# Antibody variants against a CHY-type domain-containing protein

The target is a CHY-type domain-containing protein from Actinomycetes: MADPLIGGVGCPHWSTSRDIVAIRFHCCGRTYPCLHCHDEAEGHRIVTWPRALFDTGDAVLCRACGHWMTVQAYLDSGSCCPGCAASFNPGCSRHAHLYFDVDGV

The starting Fv, numbered sequentially along its heavy (H:) and light (L:) chains, is: VH: EVQLVQSGAEVKKPGSSVKVSCKASGGTSTDYADSWVRQAPGQGLEWMGVIGTINGFTNYAQKFQGRVTITADESTSTAYMELSSLRSEDTAVYYCARNLDDYSEESPGYWGQGTLVTVSS VL: NFMLTQPHSVSESPGKTVTISCTRSSGKVVYSLVQWYQQRPGSAPTTVIYENDLRLSGVPDRFSGSIDSSSNSASLTISGLKTEDEADYYCQSYASRTKTAVFGGGTKLTVL

Computed backbone of the complex, before any changes:
Amino acid sequence: MADPLIGGVGCPHWSTSRDIVAIRFHCCGRTYPCLHCHDEAEGHRIVTWPRALFDTGDAVLCRACGHWMTVQAYLDSGSCCPGCAASFNPGCSRHAHLYFDVDGV
Amino acid sequence: EVQLVQSGAEVKKPGSSVKVSCKASGGTSTDYADSWVRQAPGQGLEWMGVIGTINGFTNYAQKFQGRVTITADESTSTAYMELSSLRSEDTAVYYCARNLDDYSEESPGYWGQGTLVTVSS
Amino acid sequence: NFMLTQPHSVSESPGKTVTISCTRSSGKVVYSLVQWYQQRPGSAPTTVIYENDLRLSGVPDRFSGSIDSSSNSASLTISGLKTEDEADYYCQSYASRTKTAVFGGGTKLTVL
């Protein structure tokens, strides 16, 4: 199924030109631009990506080009898409604890 | 701007429970979280738990699991914290705090005035 | 779990600058957000800084927050100290696995 987020920027909660990241949520496998979008659409508690899965799986989507990243690739990206070089909002990595189990890293 | 007004001080016996209310006014967001934080006399701030309004989900500090229940009534803009099986160590000022409209439960922006709960024989 | 370590007290003269540190014991401080709260004696806490470096509306611009990734710490800096700044200051951040919050132990600021 095509991801309807590609080509878009932001959401009702975050709306800067660099808000081009979406998260595939570990709890459900569905992709949203932010945790509030997830919580408005879903009836379950967010579960962070476990550390064991940081190097596998499609966890973070660049909405500018459709490139998928693992958790670790995203954290290592320096707020820049490895597929298209578009800049991410650097504040997204400051919110990593909302989506990924970063307590031990 | 949000203003949070809490219920009045309470004196309780050990083994009983207390329920503190926190009524909000002035906010426009329907997507917010209410946290509860306590402070024993002469001590620092201690986080107890949070409730989010979108889904009603709660998270509690491990120390209070099984004794604390946080609820919200959106129709009256009031959050509640109930602490059961009270002990003398639970004597503290209990605060509610609300996240800023732009942010998740991580960023309490507004604080209630506090409610003193005294647990004594 | 992690701890947030603050100095127990700091002091400085009016008009000077003070920095209060908040060091995270495990997990990188850059991956979560740090808030700062001020509590004057006998009063409820008030939010000064949220999301590392944003001032709440009405907070004077002499208050600033910062993050130092190399020391894994956050700092609250108060310039142009006034006697009214005498208060306890708490930092706070979050645990991602449990979705719970952690406060630092607090710092008593004395303005001499």
């Amino acid at each position: 199924m095509a991801d309807p987020l590609i080509g878009g920027v932001g959401c009702p909660h975050w709306s800067t030109s660099r808000d081009i990241v979406a998260i595939r949520f570990h709890c459900c496998g569905r992709t949203y631009p932010c945790l509030h979008c997830h919580d408005e659409a879903e009836g379950h508690r967010i579960v962070t990506w476990p550390r064991a899965l940081f190097d596998t799986g499609d966890a973070v989507l660049c909405r500018a080009c459709g490139h998928w990243m693992t958790v670790q690739a995203y954290l290592d990206s320096g707020s820049c898409c490895p597929g298209c070089a578009a800049s991410f909002n650097p504040g997204c990595s400051r919110h990593a604890h909302l989506y990924f189990d970063v307590d031990g890293v | 701007e949000v203003q949070l007004v809490q219920s009045g001080a309470e004196v309780k016996k050990p083994g009983s429970s207390v329920k503190v209310s926190c009524k909000a006014s002035g906010g426009t967001s329907t997507d917010y979280a209410d946290s509860w934080v306590r402070q024993a006399p002469g001590q620092g701030l201690e986080w107890m738990g949070v409730i989010g309004t979108i889904n009603g989900f709660t998270n509690y500090a491990q120390k209070f699991q099984g004794r604390v229940t946080i609820t919200a009534d959106e129709s009256t803009s009031t959050a509640y914290m109930e602490l059961s099986s009270l002990r003398s160590e639970d004597t503290a000022v209990y605060y509610c705090a609300r996240n800023l409209d732009d942010y998740s439960e991580e960023s309490p922006g507004y604080w209630g005035q506090g409610t003193l709960v005294t647990v004594s024989s | 779990n992690f701890m947030l370590t603050q100095p127990h007290s700091v002091s400085e003269s009016p008009g000077k600058t003070v920095t209060i540190s908040c060091t995270r014991s495990s997990g990188k401080v850059v991956y979560s957000l740090v808030q700062w709260y001020q509590q004057r004696p006998g009063s409820a806490p008030t939010t000064v800084i949220y999301e590392n470096d944003l001032r709440l509306s009405g907070v004077p611009d002499r208050f600033s927050g910062s993050i130092d990734s190399s020391s894994n710490s956050a700092s609250l800096t108060i310039s142009g100290l006034k006697t009214e700044d005498e208060a306890d200051y708490y930092c706070q951040s979050y645990a991602s696995r449990t979705k719970t919050a952690v406060f630092g132990g607090g710092t008593k600021l004395t303005v001499l």

Nothing here was measured; all structures and outcomes are computed predictions.

## The light chain at the target's C-terminal loop and helix

Trial 1 makes L:S96V in CDR-L3, and the variant ranks far below the starting design, our first reference. The serine rests against target H97 and hydrogen-bonds to the target's C-terminal loop at V102 and D103. Valine has no hydroxyl and needs more room, which probably disrupts this network. The variant cannot be placed reliably on the target, so its own contacts are unknown.

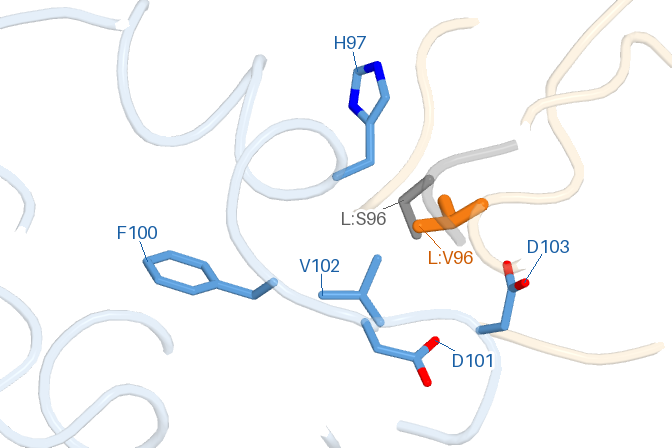
L:S96V near target H97, V102 and D103, with the old side chain gray, the new one orange and target residues blue. Dashes in these pictures mark polar contacts in a single prediction; the discussion ignores those that don't recur across predictions.

Trial 2 combines H:N55L and H:F57T in CDR-H2 with L:R97N in CDR-L3, and predicted binding is much weaker. In the reference, H:N55 grazes target D39, H:F57 lies against target H44 and R45, and L:R97 forms a salt bridge with target D101. No dependable complex emerges. Losing the ring or the charge could explain this, but the effects cannot be separated.

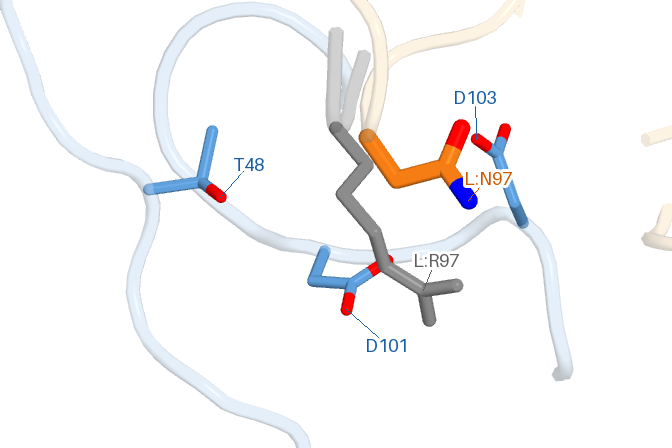
L:R97N beside target T48, D101 and D103.

In trial 3, L:Y31P in CDR-L1 is computed to be highly unfavorable. The tyrosine nestles among target L75, A96, V102 and V105, while its backbone hydrogen-bonds to target H97. Proline lacks both the aromatic ring and the backbone NH, a likely reason why the binding mode becomes uncertain.

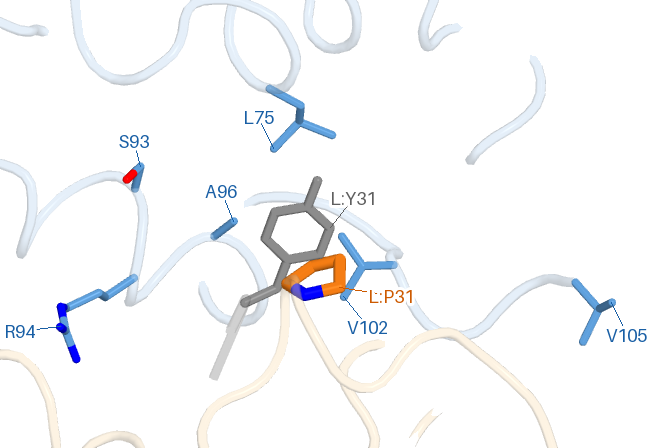
L:Y31P among target L75, A96, V102 and V105.

## Around target R45 and H97

Trial 4 introduces H:N59S in CDR-H2, which ranks about level with the reference and is not kept. Serine hydrogen-bonds to target R45 as asparagine does, so either small polar side chain appears adequate. Elsewhere, L:K99 rearranges its contacts toward target R45, and L:S32 loses touch with target H97.

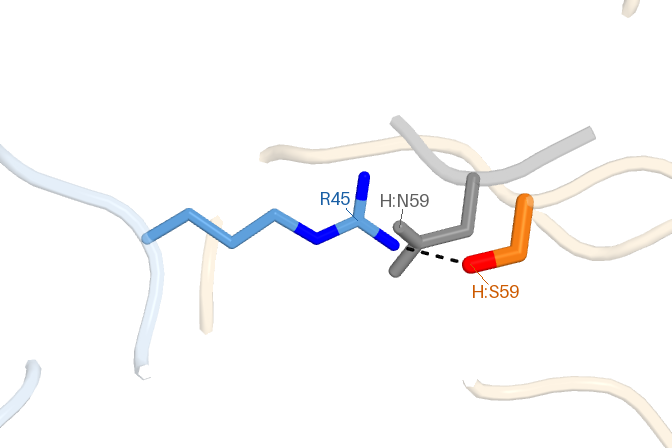
H:N59S next to target R45.

Trial 5, L:S32F in CDR-L1, is predicted to improve binding. Serine touches only target H97, whereas phenylalanine also reaches target V102. Covering this nonpolar surface seems to outweigh the loss of a salt bridge between L:R24 and target D103. This variant becomes the reference.

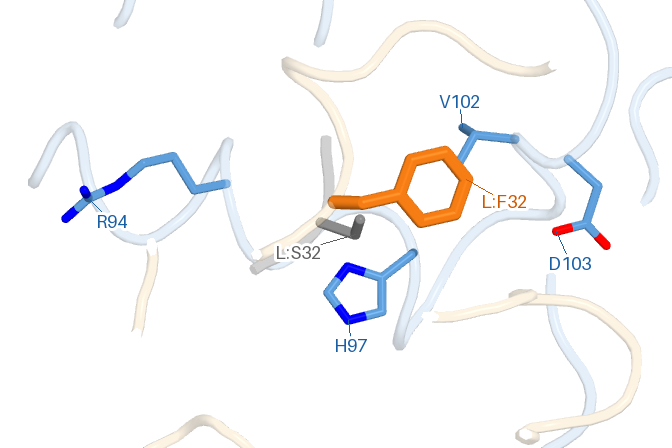
L:S32F with target R94, H97, V102 and D103.

## CDR-L3 and CDR-L1 along target V102 and D103

Trial 6 alters CDR-L3 with L:A95S, L:S96T and L:K99R, and it underperforms badly in silico. Beforehand, L:A95 skims target D103, L:S96 bonds to target V102 and D103, and L:K99 contacts target I46 and the backbone of L98. The mutations are conservative, yet no credible arrangement is found. Each adds bulk, so crowding is possible, though no single one can be blamed.

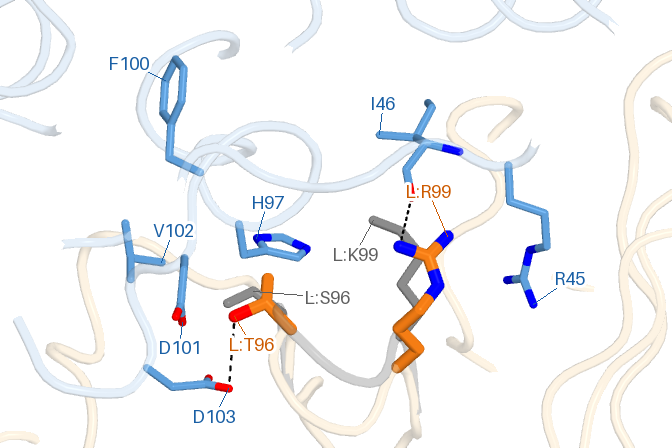
L:S96T and L:K99R near target R45, I46, H97 and D103.

With L:F32I in trial 7, the design ranks far lower. The ring that covers target H97 and V102 is gone, and the new complex is too uncertain to interpret. Since serine is tolerated here, ring loss alone is an incomplete explanation; isoleucine's branching near the backbone may fit poorly.

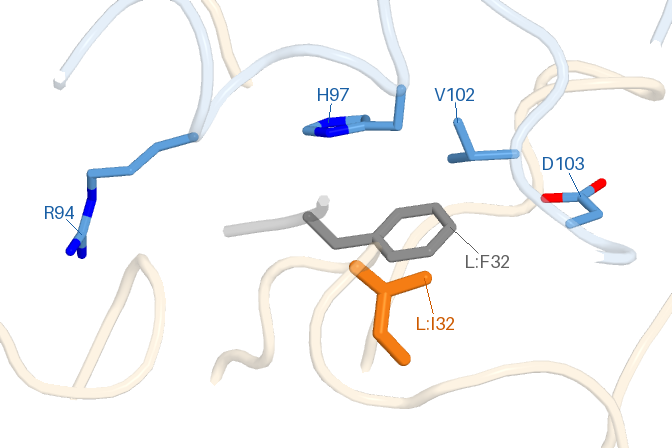
L:F32I beside target H97 and V102.

Trial 8 brings together H:F57E, L:A95V and L:S96D, which are predicted to impair binding severely. They remove the ring lying against target G43, H44 and R45, and place a larger side chain and an acid near target D103. Repulsion between L:D96 and that aspartate is plausible, but there is no trustworthy structure in which to check it.

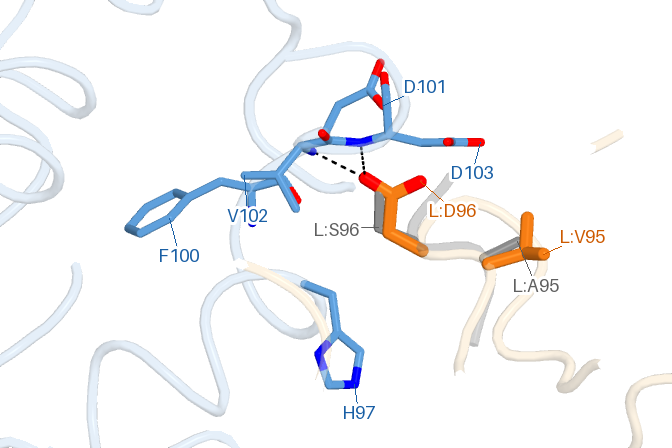
L:S96D and L:A95V near target H97, D101 and D103.

In trial 9, L:G27H in CDR-L1 makes predicted binding far weaker. The glycine pairs backbone to backbone with target D103, while the histidine variant has no well-defined placement. This close approach may require glycine's small size or its backbone freedom.

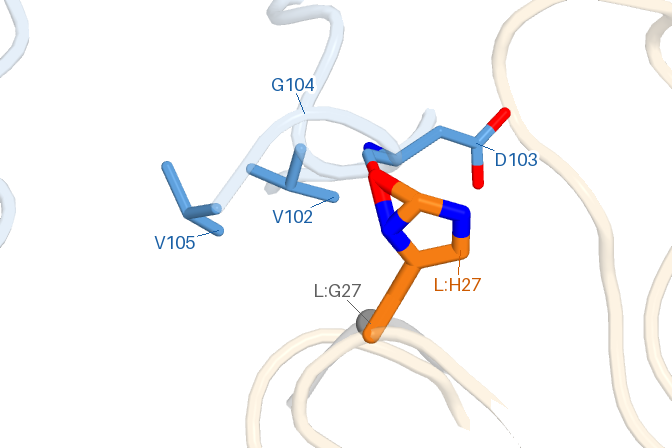
L:G27H alongside target V102 to V105.

## CDR-H3 and the light chain around the target's helices

Trial 10 joins H:Y103L and H:S104D in CDR-H3 with L:D53E in CDR-L2, and the ranking hardly moves. H:L103 retains the tyrosine's contact with target W14, exchanging C34 for H13, while H:D104 gives up a marginal contact with target H95. L:E53 preserves the salt bridge to target R94. The main interactions survive, which fits the neutral result, and the reference stays.

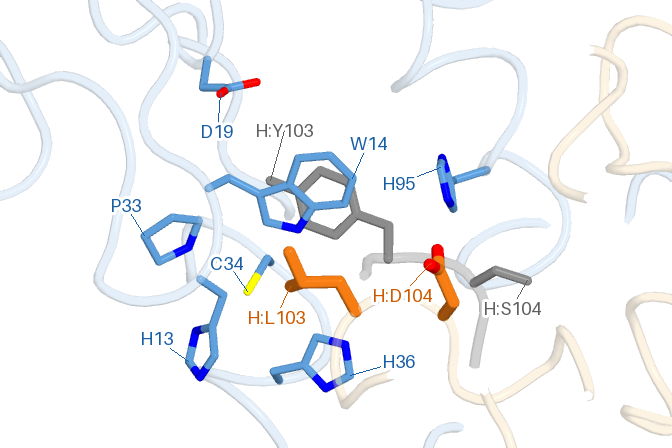
H:Y103L and H:S104D with target H13, W14, C34 and H95.

Trial 11 places L:L33W in CDR-L1 and ranks lower. Tryptophan keeps leucine's contacts with the target helix at R94, H95 and H97, and adds target L98. The contacts do not explain the decline, although the large ring may be hard to accommodate.

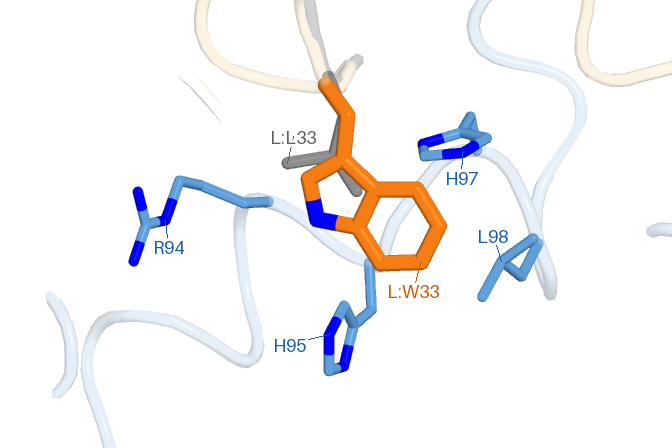
L:L33W against target R94, H95, H97 and L98.

In trial 12, L:Y94W in CDR-L3 is computed to be unfavorable. Both rings lean on target H97, and the variant even gains contacts, from H:Y103 to target L35 and from L:R24 to target D103. Extra bulk may carry a cost that these contacts do not reveal.

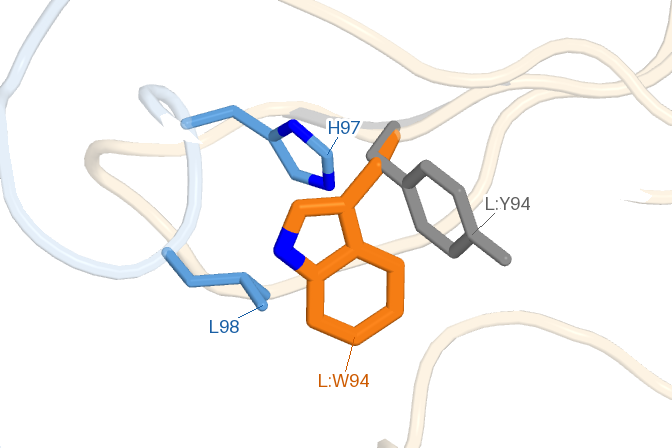
L:Y94W beside target H97 and L98.

Trial 13, H:E105Q in CDR-H3, leaves predicted binding essentially unchanged. Glutamate sits near the similarly charged target D39, whereas neutral glutamine rests on target H36. Any benefit may be offset by a lost hydrogen bond between L:E51 and target R94. The mutation is not retained.

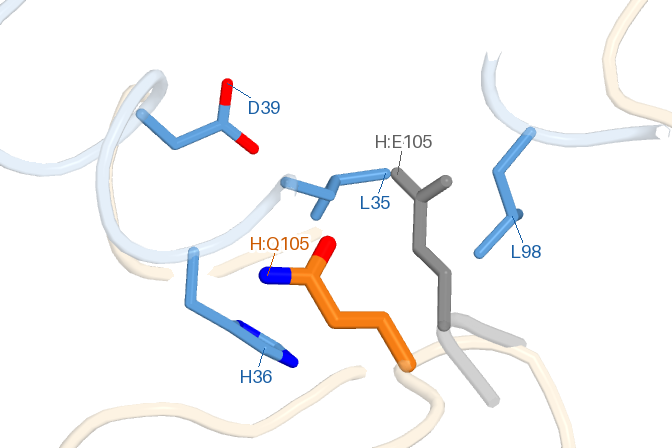
H:E105Q near target L35, H36 and D39.

Trial 14 makes L:L33Q, which performs like the reference in silico and is set aside. Leucine's packing along the helix gives way to a hydrogen bond with target H95, and L:E51 again loses its bond to target R94. A polar contact can apparently substitute for nonpolar packing here.

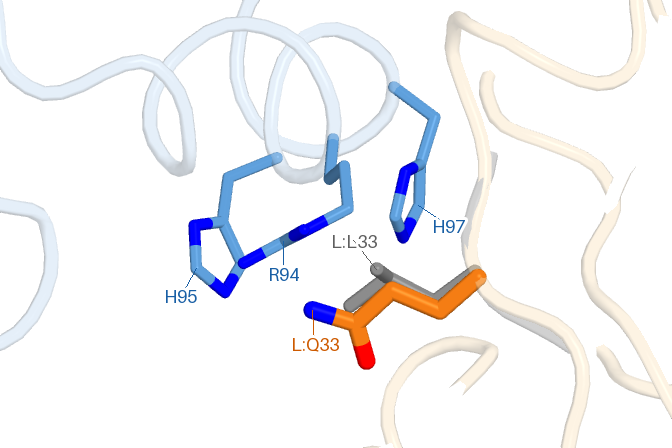
L:L33Q with target R94, H95 and H97.

In trial 15, H:E105S is computed to be neutral. Serine removes the negative charge near target D39 and makes no lasting contact of its own. Together with the glutamine variant, this suggests that the repulsion costs little. The reference keeps its glutamate.

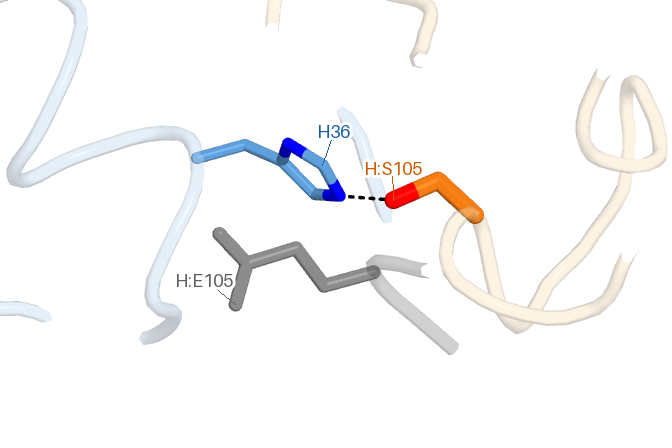
H:E105S near target H36, with the old binder overlaid on the new pose.

## The surfaces around target R94 and H36

Trial 16 introduces L:N52S in CDR-L2, and it outperforms the reference in silico. Asparagine only brushes target R94, while serine settles against it. L:V30 and L:L33 also gain backbone-to-backbone hydrogen bonds with that arginine, and a backbone bond to target H97 passes from L:Y31 to L:L33. The smaller side chain may let CDR-L1 sit more snugly on the helix. L:N52S is carried forward.

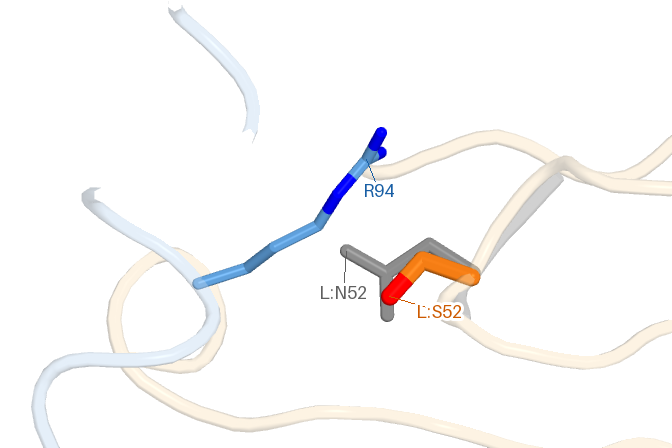
L:N52S next to target R94.

Trial 17 combines H:D102Y in CDR-H3 with L:L33I and L:Y94G, and predicted binding is stronger. Where aspartate offers only a backbone hydrogen bond to target H36, H:Y102 spreads over target L35, H36 and D39 and hydrogen-bonds to D39. L:I33 packs along target R94, H95 and H97 without leucine's backbone bonds, and L:G94 gives up the tyrosine's contact with target H97. Meanwhile, H:Y103 reaches target L98. The new tyrosine is a plausible contributor, but no variant isolates it. All three mutations enter the reference.

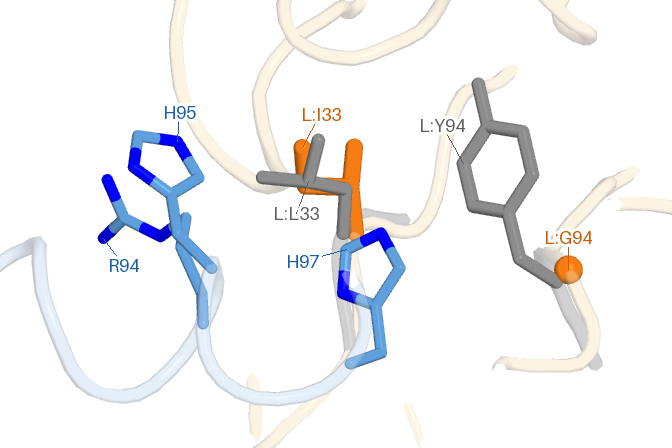
L:L33I and L:Y94G with target R94, H95 and H97.

In trial 18, L:V30Q, L:D53Y and L:A95H together rank about the same as the reference. L:Q30 keeps the backbone bond to target R94 but loses the one to S93. L:Y53 trades a salt bridge with target R94 for packing, and L:H95 turns a glancing contact with target D103 into packing and a hydrogen bond. Gains and losses may cancel, and none of the three is kept.

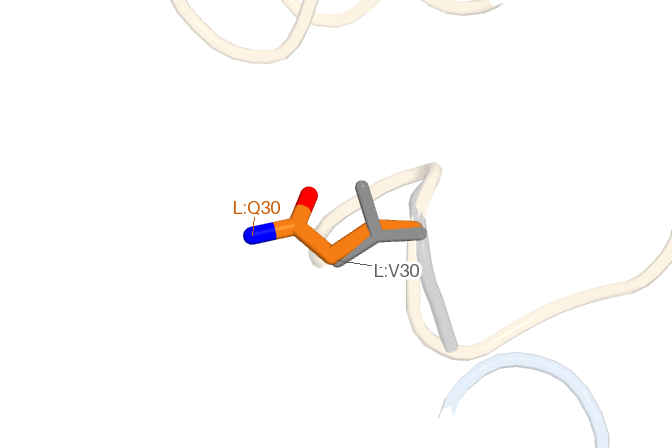
L:V30Q, with no target residue near enough to be drawn.

## The whole interface

The best design is that of trial 17, which carries H:D102Y, L:S32F, L:L33I, L:N52S and L:Y94G and ranks far higher than the start, with a confidently predicted interface.

Its sequence is: VH: EVQLVQSGAEVKKPGSSVKVSCKASGGTSTDYADSWVRQAPGQGLEWMGVIGTINGFTNYAQKFQGRVTITADESTSTAYMELSSLRSEDTAVYYCARNLDYYSEESPGYWGQGTLVTVSS VL: NFMLTQPHSVSESPGKTVTISCTRSSGKVVYFIVQWYQQRPGSAPTTVIYESDLRLSGVPDRFSGSIDSSSNSASLTISGLKTEDEADYYCQSGASRTKTAVFGGGTKLTVL

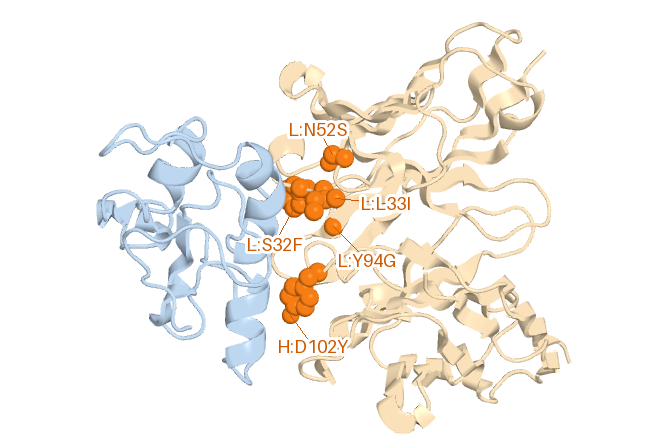
The final complex, with the target pale blue, the binder pale orange and side chains that differ from the start as orange spheres.

The predictions favor a light chain fitted closely to the target's S93–Y99 helix and the loop after it. That means aromatic rings at L:31 and L:32, glycine at L:27, and serine at L:96 to hydrogen-bond around target D103. Target R94 suits a small serine at L:52, with an acid at L:53 as a replaceable partner. In the heavy chain, the favored design sets H:F57 against target H44 and R45, a hydrophobic side chain at H:103 against target W14, and H:Y102 across target L35, H36 and D39, the last supported only together with L:I33 and L:G94.

The predictions disfavor histidine at L:27, proline at L:31, isoleucine at L:32, and tryptophan at L:33 or L:94. Every variant that replaces L:S96 ranks far lower, whereas the polar substitutions tried at H:59 and H:105 make little computed difference.